An aspartate, set in a loop just beyond a proline, was the most distinctive residue of this site on a DUF3168 domain-containing protein from Actinomycetes. Beside it ran a helix lined largely with small or nonpolar side chains. The binder was a nanobody, numbered here sequentially along its chain rather than by an antibody scheme. All structures and outcomes below were predicted by computation, and none was measured.

Target sequence: MSTAAVPLLTAIFARLSGSAALQARGVRVYDEVPETAVTPYVTLGDPSELPSDQHDAQGLDVDLDLHVWSRYRGYKEAAEIVALLHAELDRKPLPVDGFTNVSIAAGGARYMRDPDPELRHGVAPFRVWLTVDSTP

Starting nanobody: EVQLVESGGGLVQAGGSLRLFCAASGFTDSDYSMAWLRQAPGKRREWVALITPRGYAYYADSVKDRFTISRDNAKNTVSLQMNSLKPEDTAIYFCARVRFLELILWGQGTQVTVSS

The two are predicted to dock like this:
Amino acid sequence: MSTAAVPLLTAIFARLSGSAALQARGVRVYDEVPETAVTPYVTLGDPSELPSDQHDAQGLDVDLDLHVWSRYRGYKEAAEIVALLHAELDRKPLPVDGFTNVSIAAGGARYMRDPDPELRHGVAPFRVWLTVDSTP
Amino acid sequence: EVQLVESGGGLVQAGGSLRLFCAASGFTDSDYSMAWLRQAPGKRREWVALITPRGYAYYADSVKDRFTISRDNAKNTVSLQMNSLKPEDTAIYFCARVRFLELILWGQGTQVTVSS
């Protein structure tokens, strides 16, 4: 059974890293955060994949959180970046190599303090539906 | 041993076109995505385009509809066709091999200069 993790994260990474709006704010996107990372940045959370149709096509239902990390005092910067993530992804076409019928929807936003008191954390959940492209 | 070599850079007038090439040696890139990145003077390196092993392409907003990335896995090459060039496209362009969203190898770069 094909998994979507690598192709999906690649598509999201490319969309966000190529975004003019995120670039204008100096926002970098990471899977693994380097020690030299400078806030604000976005990290790709771990995807959770479940089968959604097993009879005539392989469908996948994926939950994925995107995480915003900010050292701006207050939640304004994190919230503005979450809004940009929604603008780039929510109900937008997202081609994913090896999959068809891809759709993605934002599931709101959450904001919290990190154990590091200077660090603010925003979470933007997304739900993704995909069909495995069985065409050779 | 394993190398990526960029070529095709040069000086071009705004509105012009240029084609960059990336030759890989010492390995097969069929199982990895390949990317073009660029770095303008005094700026951080930025993504330009990525092509998956199956040939699907992604582009940065700033170059979408003007640039086309392509690959020839039999020749182990990747190219970037750049049309409608603007002065803000002036940069050193790097070809890179990508694994799990990580740049694992890139070349020395090729300079592109777009005059107004």

At the start, the binder's CDR2 met the target's Asp97 and Pro95 and part of the helix, CDR3 lay against target residues including Val6, Leu9 and Phe13, and the framework reached Ser17 through Ala20 and Arg28. Each round edited the parent sequence, meaning the best design so far, and was judged against it.

Round 1 tried Tyr58His in CDR2, and predicted binding was weaker. Tyrosine had rested on the target's Ala11 and Ala14 while hydrogen bonding to the backbone of Pro95. Histidine kept the alanine contacts but lost the bond, probably because it was too short to span helix and loop.

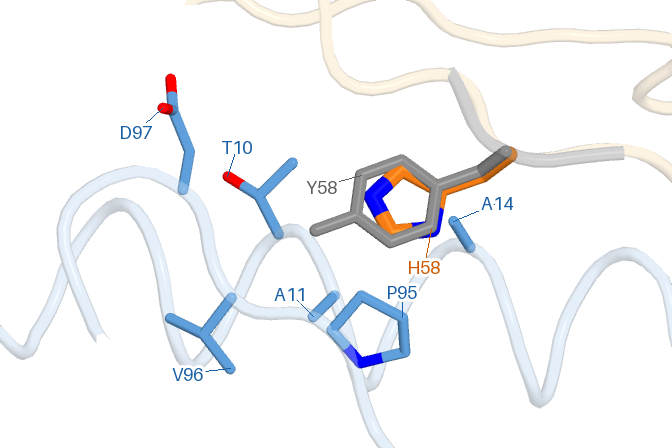
Tyr58His near Ala11, Ala14 and Pro95, with the old side chain in gray, the new one in orange and target residues in blue. Throughout, dashed lines are the polar contacts of just the one model drawn; only those that persist from model to model count as bonds in the text.

Round 2 made Arg54Gly/Tyr56Asn in CDR2, and computed binding went up, so both edits entered the parent sequence. Arginine's salt bridge to the target's Asp97 gave way to a hydrogen bond from the glycine backbone. Asn56 still lay against the target's Pro95 and hydrogen bonded to Asp97, which tyrosine had only leaned on. Compact hydrogen bond donors may have suited this carboxylate better than bulky neighbors, though neither edit was tested alone.

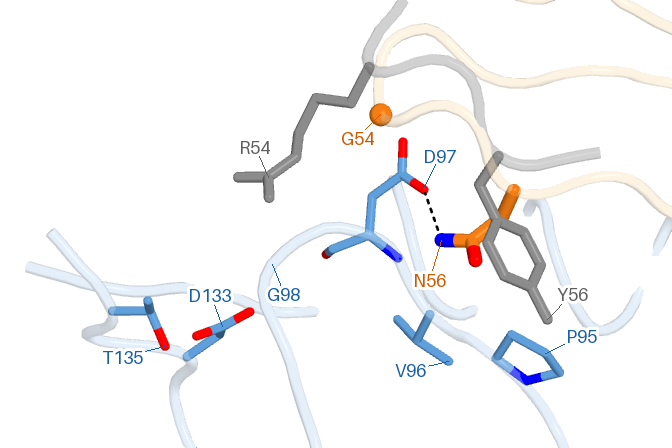
Arg54Gly/Tyr56Asn beside the target's Pro95, Val96 and Asp97.

Pro53His/Tyr58Val, the CDR2 pair of round 3, scored far below the parent sequence. Pro53 had only grazed the target's Asp97, whereas Tyr58 had linked helix and loop. The variant could not be placed reliably on the target. Valine lacks tyrosine's reach and hydroxyl, and removing proline may have loosened CDR2, so either edit could have been responsible.

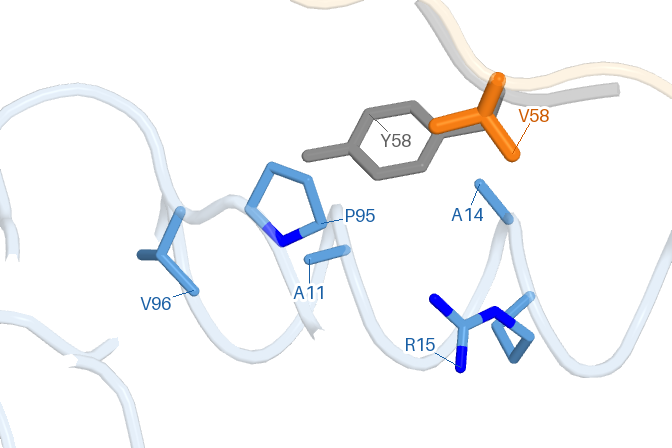
Tyr58Val with the target's Ala11, Ala14 and Pro95.

In round 4, Ser33Leu in CDR1 weakened predicted binding. Serine had been at the very edge of contact with the target's Thr10. Leucine settled against that residue, and the binder's Leu50 gained contact with the target's Ala14. These added contacts did not explain the decline.

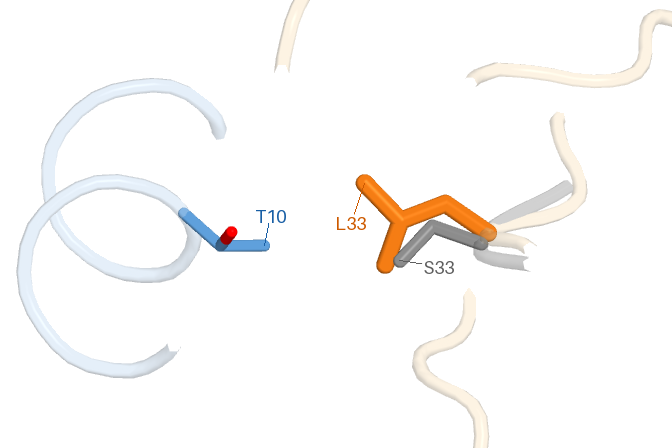
Ser33Leu next to the target's Thr10.

Round 5 introduced Thr52Tyr in CDR2, and computed binding went down sharply. Threonine had both nestled against the target's Asp97 and hydrogen bonded to it. No dependable arrangement emerged for the variant. Tyrosine also carries a hydroxyl, but at the end of a large ring, where it probably could not reproduce that close fit.

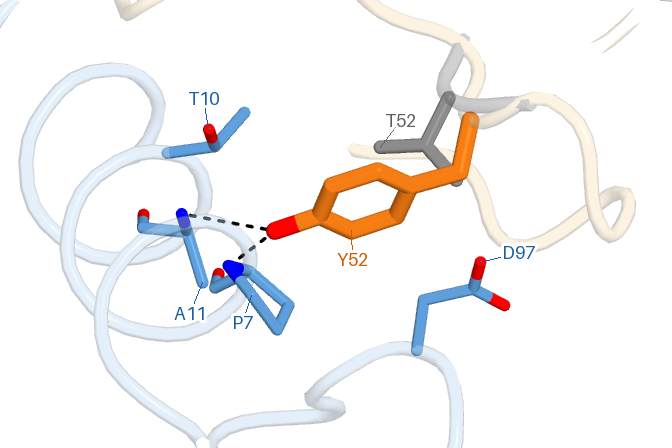
Thr52Tyr among the target's Pro7, Thr10, Ala11 and Asp97.

With Ser33Gly/Asn56Arg, spanning CDR1 and CDR2 in round 6, predicted binding was much weaker. Glycine gave up the faint contact with the target's Thr10. Arginine stretched along Pro95, Val96 and Asp97 without keeping asparagine's hydrogen bond, and the binder's Thr52 no longer pressed against Asp97. The long side chain may have disturbed the fit around the aspartate, although a more flexible CDR1 could also have contributed.

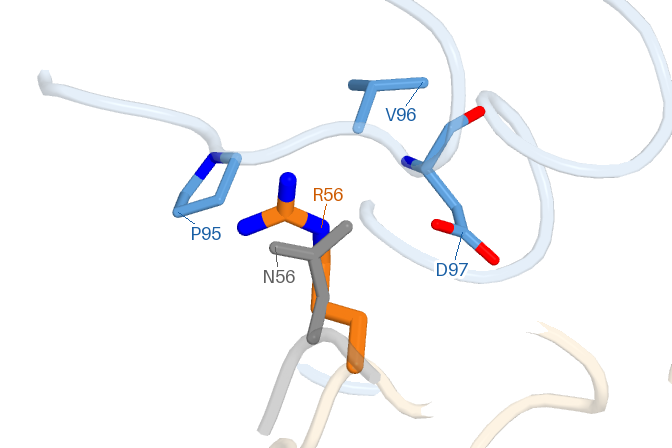
Asn56Arg alongside the target's Pro95, Val96 and Asp97.

Round 7 tested Thr52Asn, which scored far below the parent sequence. The modelled complex was too uncertain to show what replaced threonine's contacts with the target's Asp97. Since asparagine is fairly small and can donate hydrogen bonds, this result and round 5 together suggested that the position depended on threonine's particular shape and hydroxyl placement.

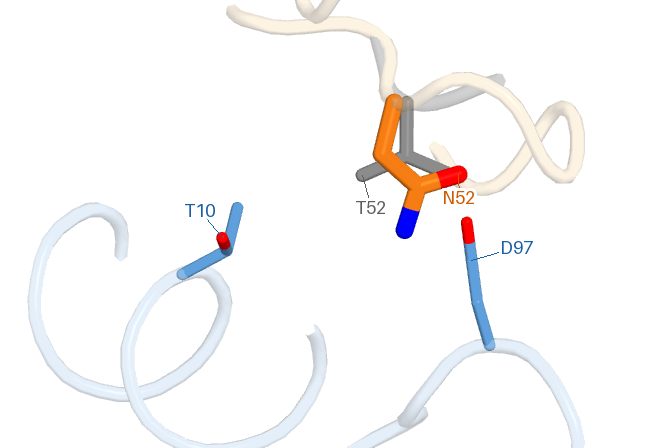
Thr52Asn, overlaid on the parent sequence's pose, with the target's Thr10 and Asp97.

Round 8 combined Asn56Tyr/Glu102Lys, and computed binding went down. In CDR3, Glu102 had made no lasting contact, while lysine formed a salt bridge with the target's Glu32. In CDR2, the restored tyrosine lay on the target's Pro95 and Asp97 but lacked the hydrogen bond to the latter. That loss may have outweighed the new charge pair, though the two effects were not separated.

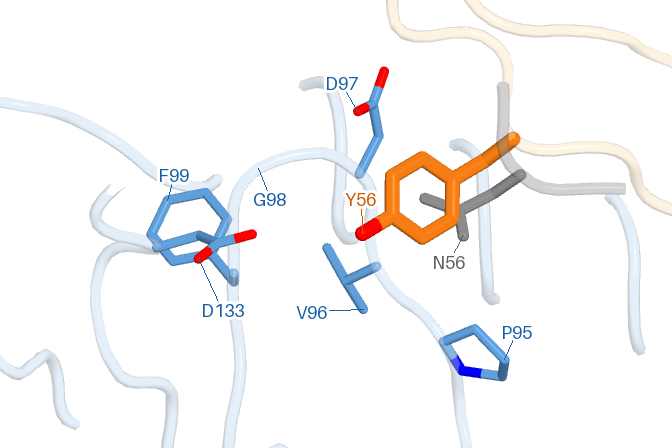
Asn56Tyr by the target's stretch from Pro95 to Phe99.

For Asn56Gly/Tyr58Trp in round 9, predicted binding was far weaker. The original CDR2 side chains had hydrogen bonded to the target's Asp97 and the Pro95 backbone, respectively, and the variant had no trustworthy placement. Glycine removed one donor, and tryptophan put the other on a bulkier ring with different geometry, plausibly undoing both links to the loop.

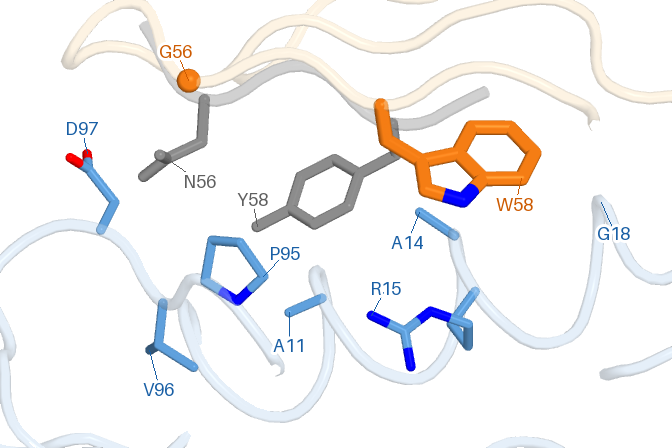
Asn56Gly/Tyr58Trp with the target's Ala11, Ala14, Pro95 and Asp97.

Round 10 made Tyr58Arg/Phe100Arg, and computed binding fell steeply. Tyr58 had covered the target's Ala11 and Ala14, and Phe100 in CDR3 had brushed its Asp31. Where the arginines would sit remained unresolved. A charged side chain seemed a poor match for the alanine patch, and every variant lacking Tyr58 had fared worse, but only round 1 isolated that position.

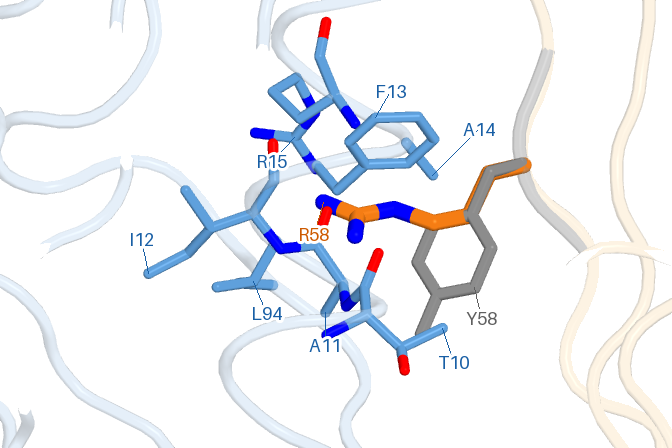
Tyr58Arg, overlaid on the parent sequence's pose, with the target's Thr10 through Arg15 and Leu94.

In round 11, Gly54His in CDR2 scored below the parent sequence. Histidine preserved the backbone hydrogen bond to the target's Asp97 and added a side-chain bond and close contact with it, while the binder's Asp61 picked up the target's Ser19. The contacts alone did not account for the result. Glycine may have allowed a backbone turn less comfortable for histidine or the original arginine.

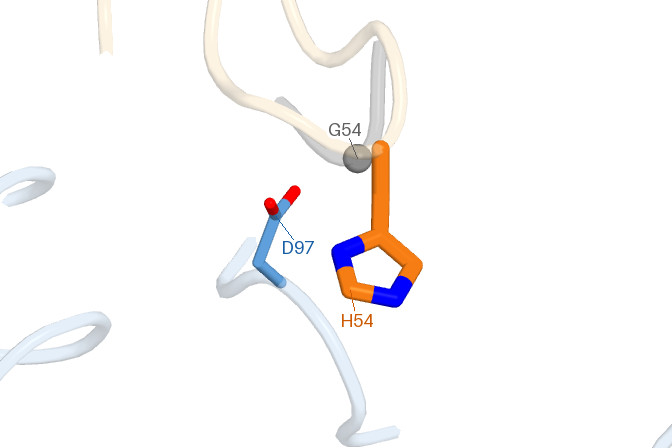
Gly54His beside the target's Asp97.

Round 12 paired Asn56His/Leu101Ile, and predicted binding was essentially unchanged, so the parent sequence stayed. Like asparagine, histidine touched the target's Pro95 and hydrogen bonded to Asp97. In CDR3, isoleucine kept the target's Phe13 and Asp31 but traded Leu9 and Thr10 for Leu44. The binder's Phe100 gained contact with Leu9 and a backbone hydrogen bond to Thr10. Both edits apparently preserved the needed chemistry, although opposing effects could have cancelled.

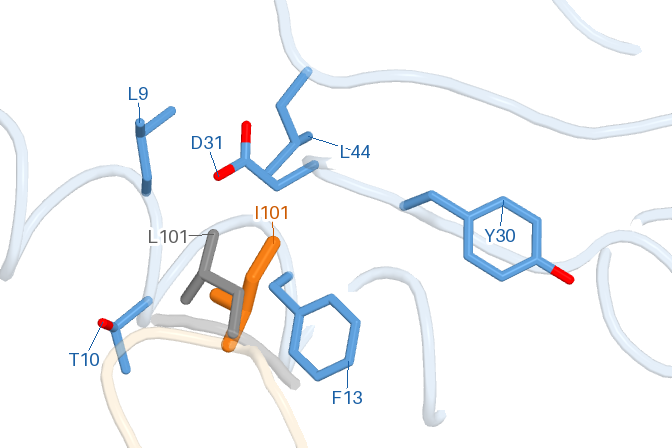
Leu101Ile among the target's Leu9, Thr10, Phe13, Asp31 and Leu44.

Round 13 tried Val98Leu in CDR3, and predicted binding was stronger, so the edit was carried forward. Neither side chain made a persistent contact with the target. Elsewhere, the binder's Leu50 came against the target's Ala14, and its Asp61 against Ser19. The larger side chain may have adjusted the nanobody's internal packing, but both contacts had also appeared in lower-ranked variants and were not a sufficient explanation.

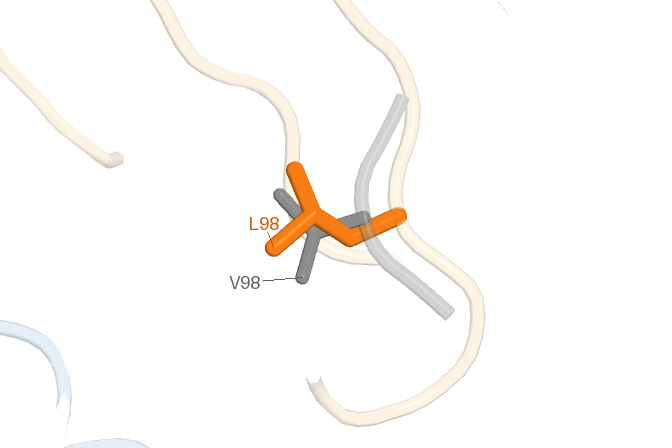
Val98Leu, with no target residue near enough to draw.

With Asn56Ser/Tyr59Ala in round 14, computed binding went down. Serine kept the hydrogen bond to the target's Asp97 but lost Pro95, and alanine gave up tyrosine's glancing contact with the target's Gly18. The binder's Leu50 gained contact with the target's Phe13. Shortening these CDR2 side chains may have cost either packing on the proline or support within the nanobody.

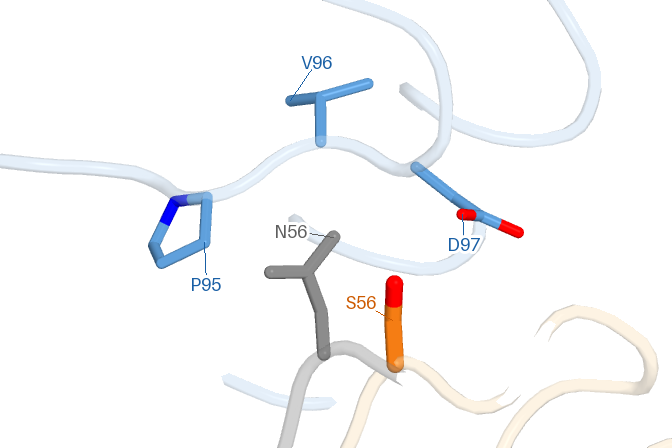
Asn56Ser near the target's Pro95, Val96 and Asp97.

Leu103Ile/Ile104Asp, the CDR3 pair of round 15, scored above the parent sequence and was kept. Neither position engaged the target consistently before or after, so direct contacts offered no explanation. An effect on the shape of CDR3 was possible, but could not be assigned to either edit.

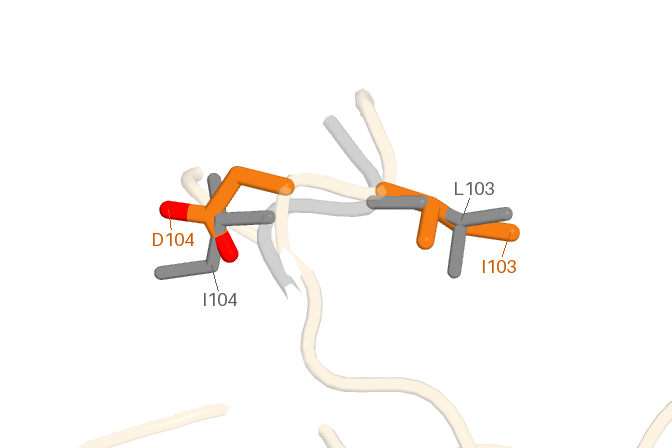
Leu103Ile/Ile104Asp, with no target residue close enough to show.

The best design overall therefore carried Arg54Gly/Tyr56Asn/Val98Leu/Leu103Ile/Ile104Asp. Its predicted binding was far stronger than that of the starting nanobody, and its interface was modelled with confidence.

Final nanobody: EVQLVESGGGLVQAGGSLRLFCAASGFTDSDYSMAWLRQAPGKRREWVALITPGGNAYYADSVKDRFTISRDNAKNTVSLQMNSLKPEDTAIYFCARLRFLEIDLWGQGTQVTVSS

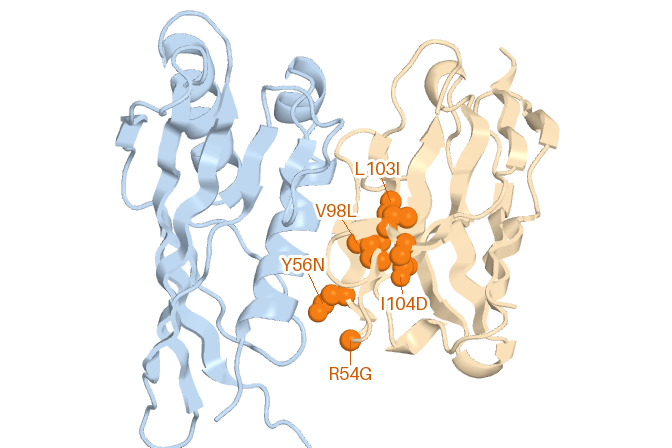
The whole final complex, with the target in pale blue, the binder in pale orange and side chains that differ from the start as orange spheres.

The predictions favored a binder that surrounded the target's Asp97 with compact, neutral hydrogen bond donors: threonine at binder position 52, the backbone of glycine at 54, and asparagine, or perhaps histidine, at 56, where the side chain also rested on the target's Pro95. They favored tyrosine at 58, covering the target's Ala11 and Ala14 while bonding to the Pro95 backbone. Along the helix, the binder's nonpolar Trp47, Leu50, Phe100 and Leu101 supplied packing, with isoleucine apparently tolerated at 101. Framework residues Arg45, Glu46 and Asp61 added hydrogen bonds to the target's Arg28, Gln23 and the backbone of Gly18 and Ala20, respectively, though no edit tested them. Away from direct contact, the predictions preferred Leu98 and the Ile103/Asp104 pair in CDR3.

The changes to avoid, by these predictions, were replacing the binder's Thr52 or Tyr58, adding bulk at 33 or 54 and, less certainly, placing a long or bulky side chain such as arginine or tyrosine at 56. An extra contact or salt bridge was no guarantee of stronger computed binding, which appeared to depend more on a close fit around the aspartate and its neighboring helix.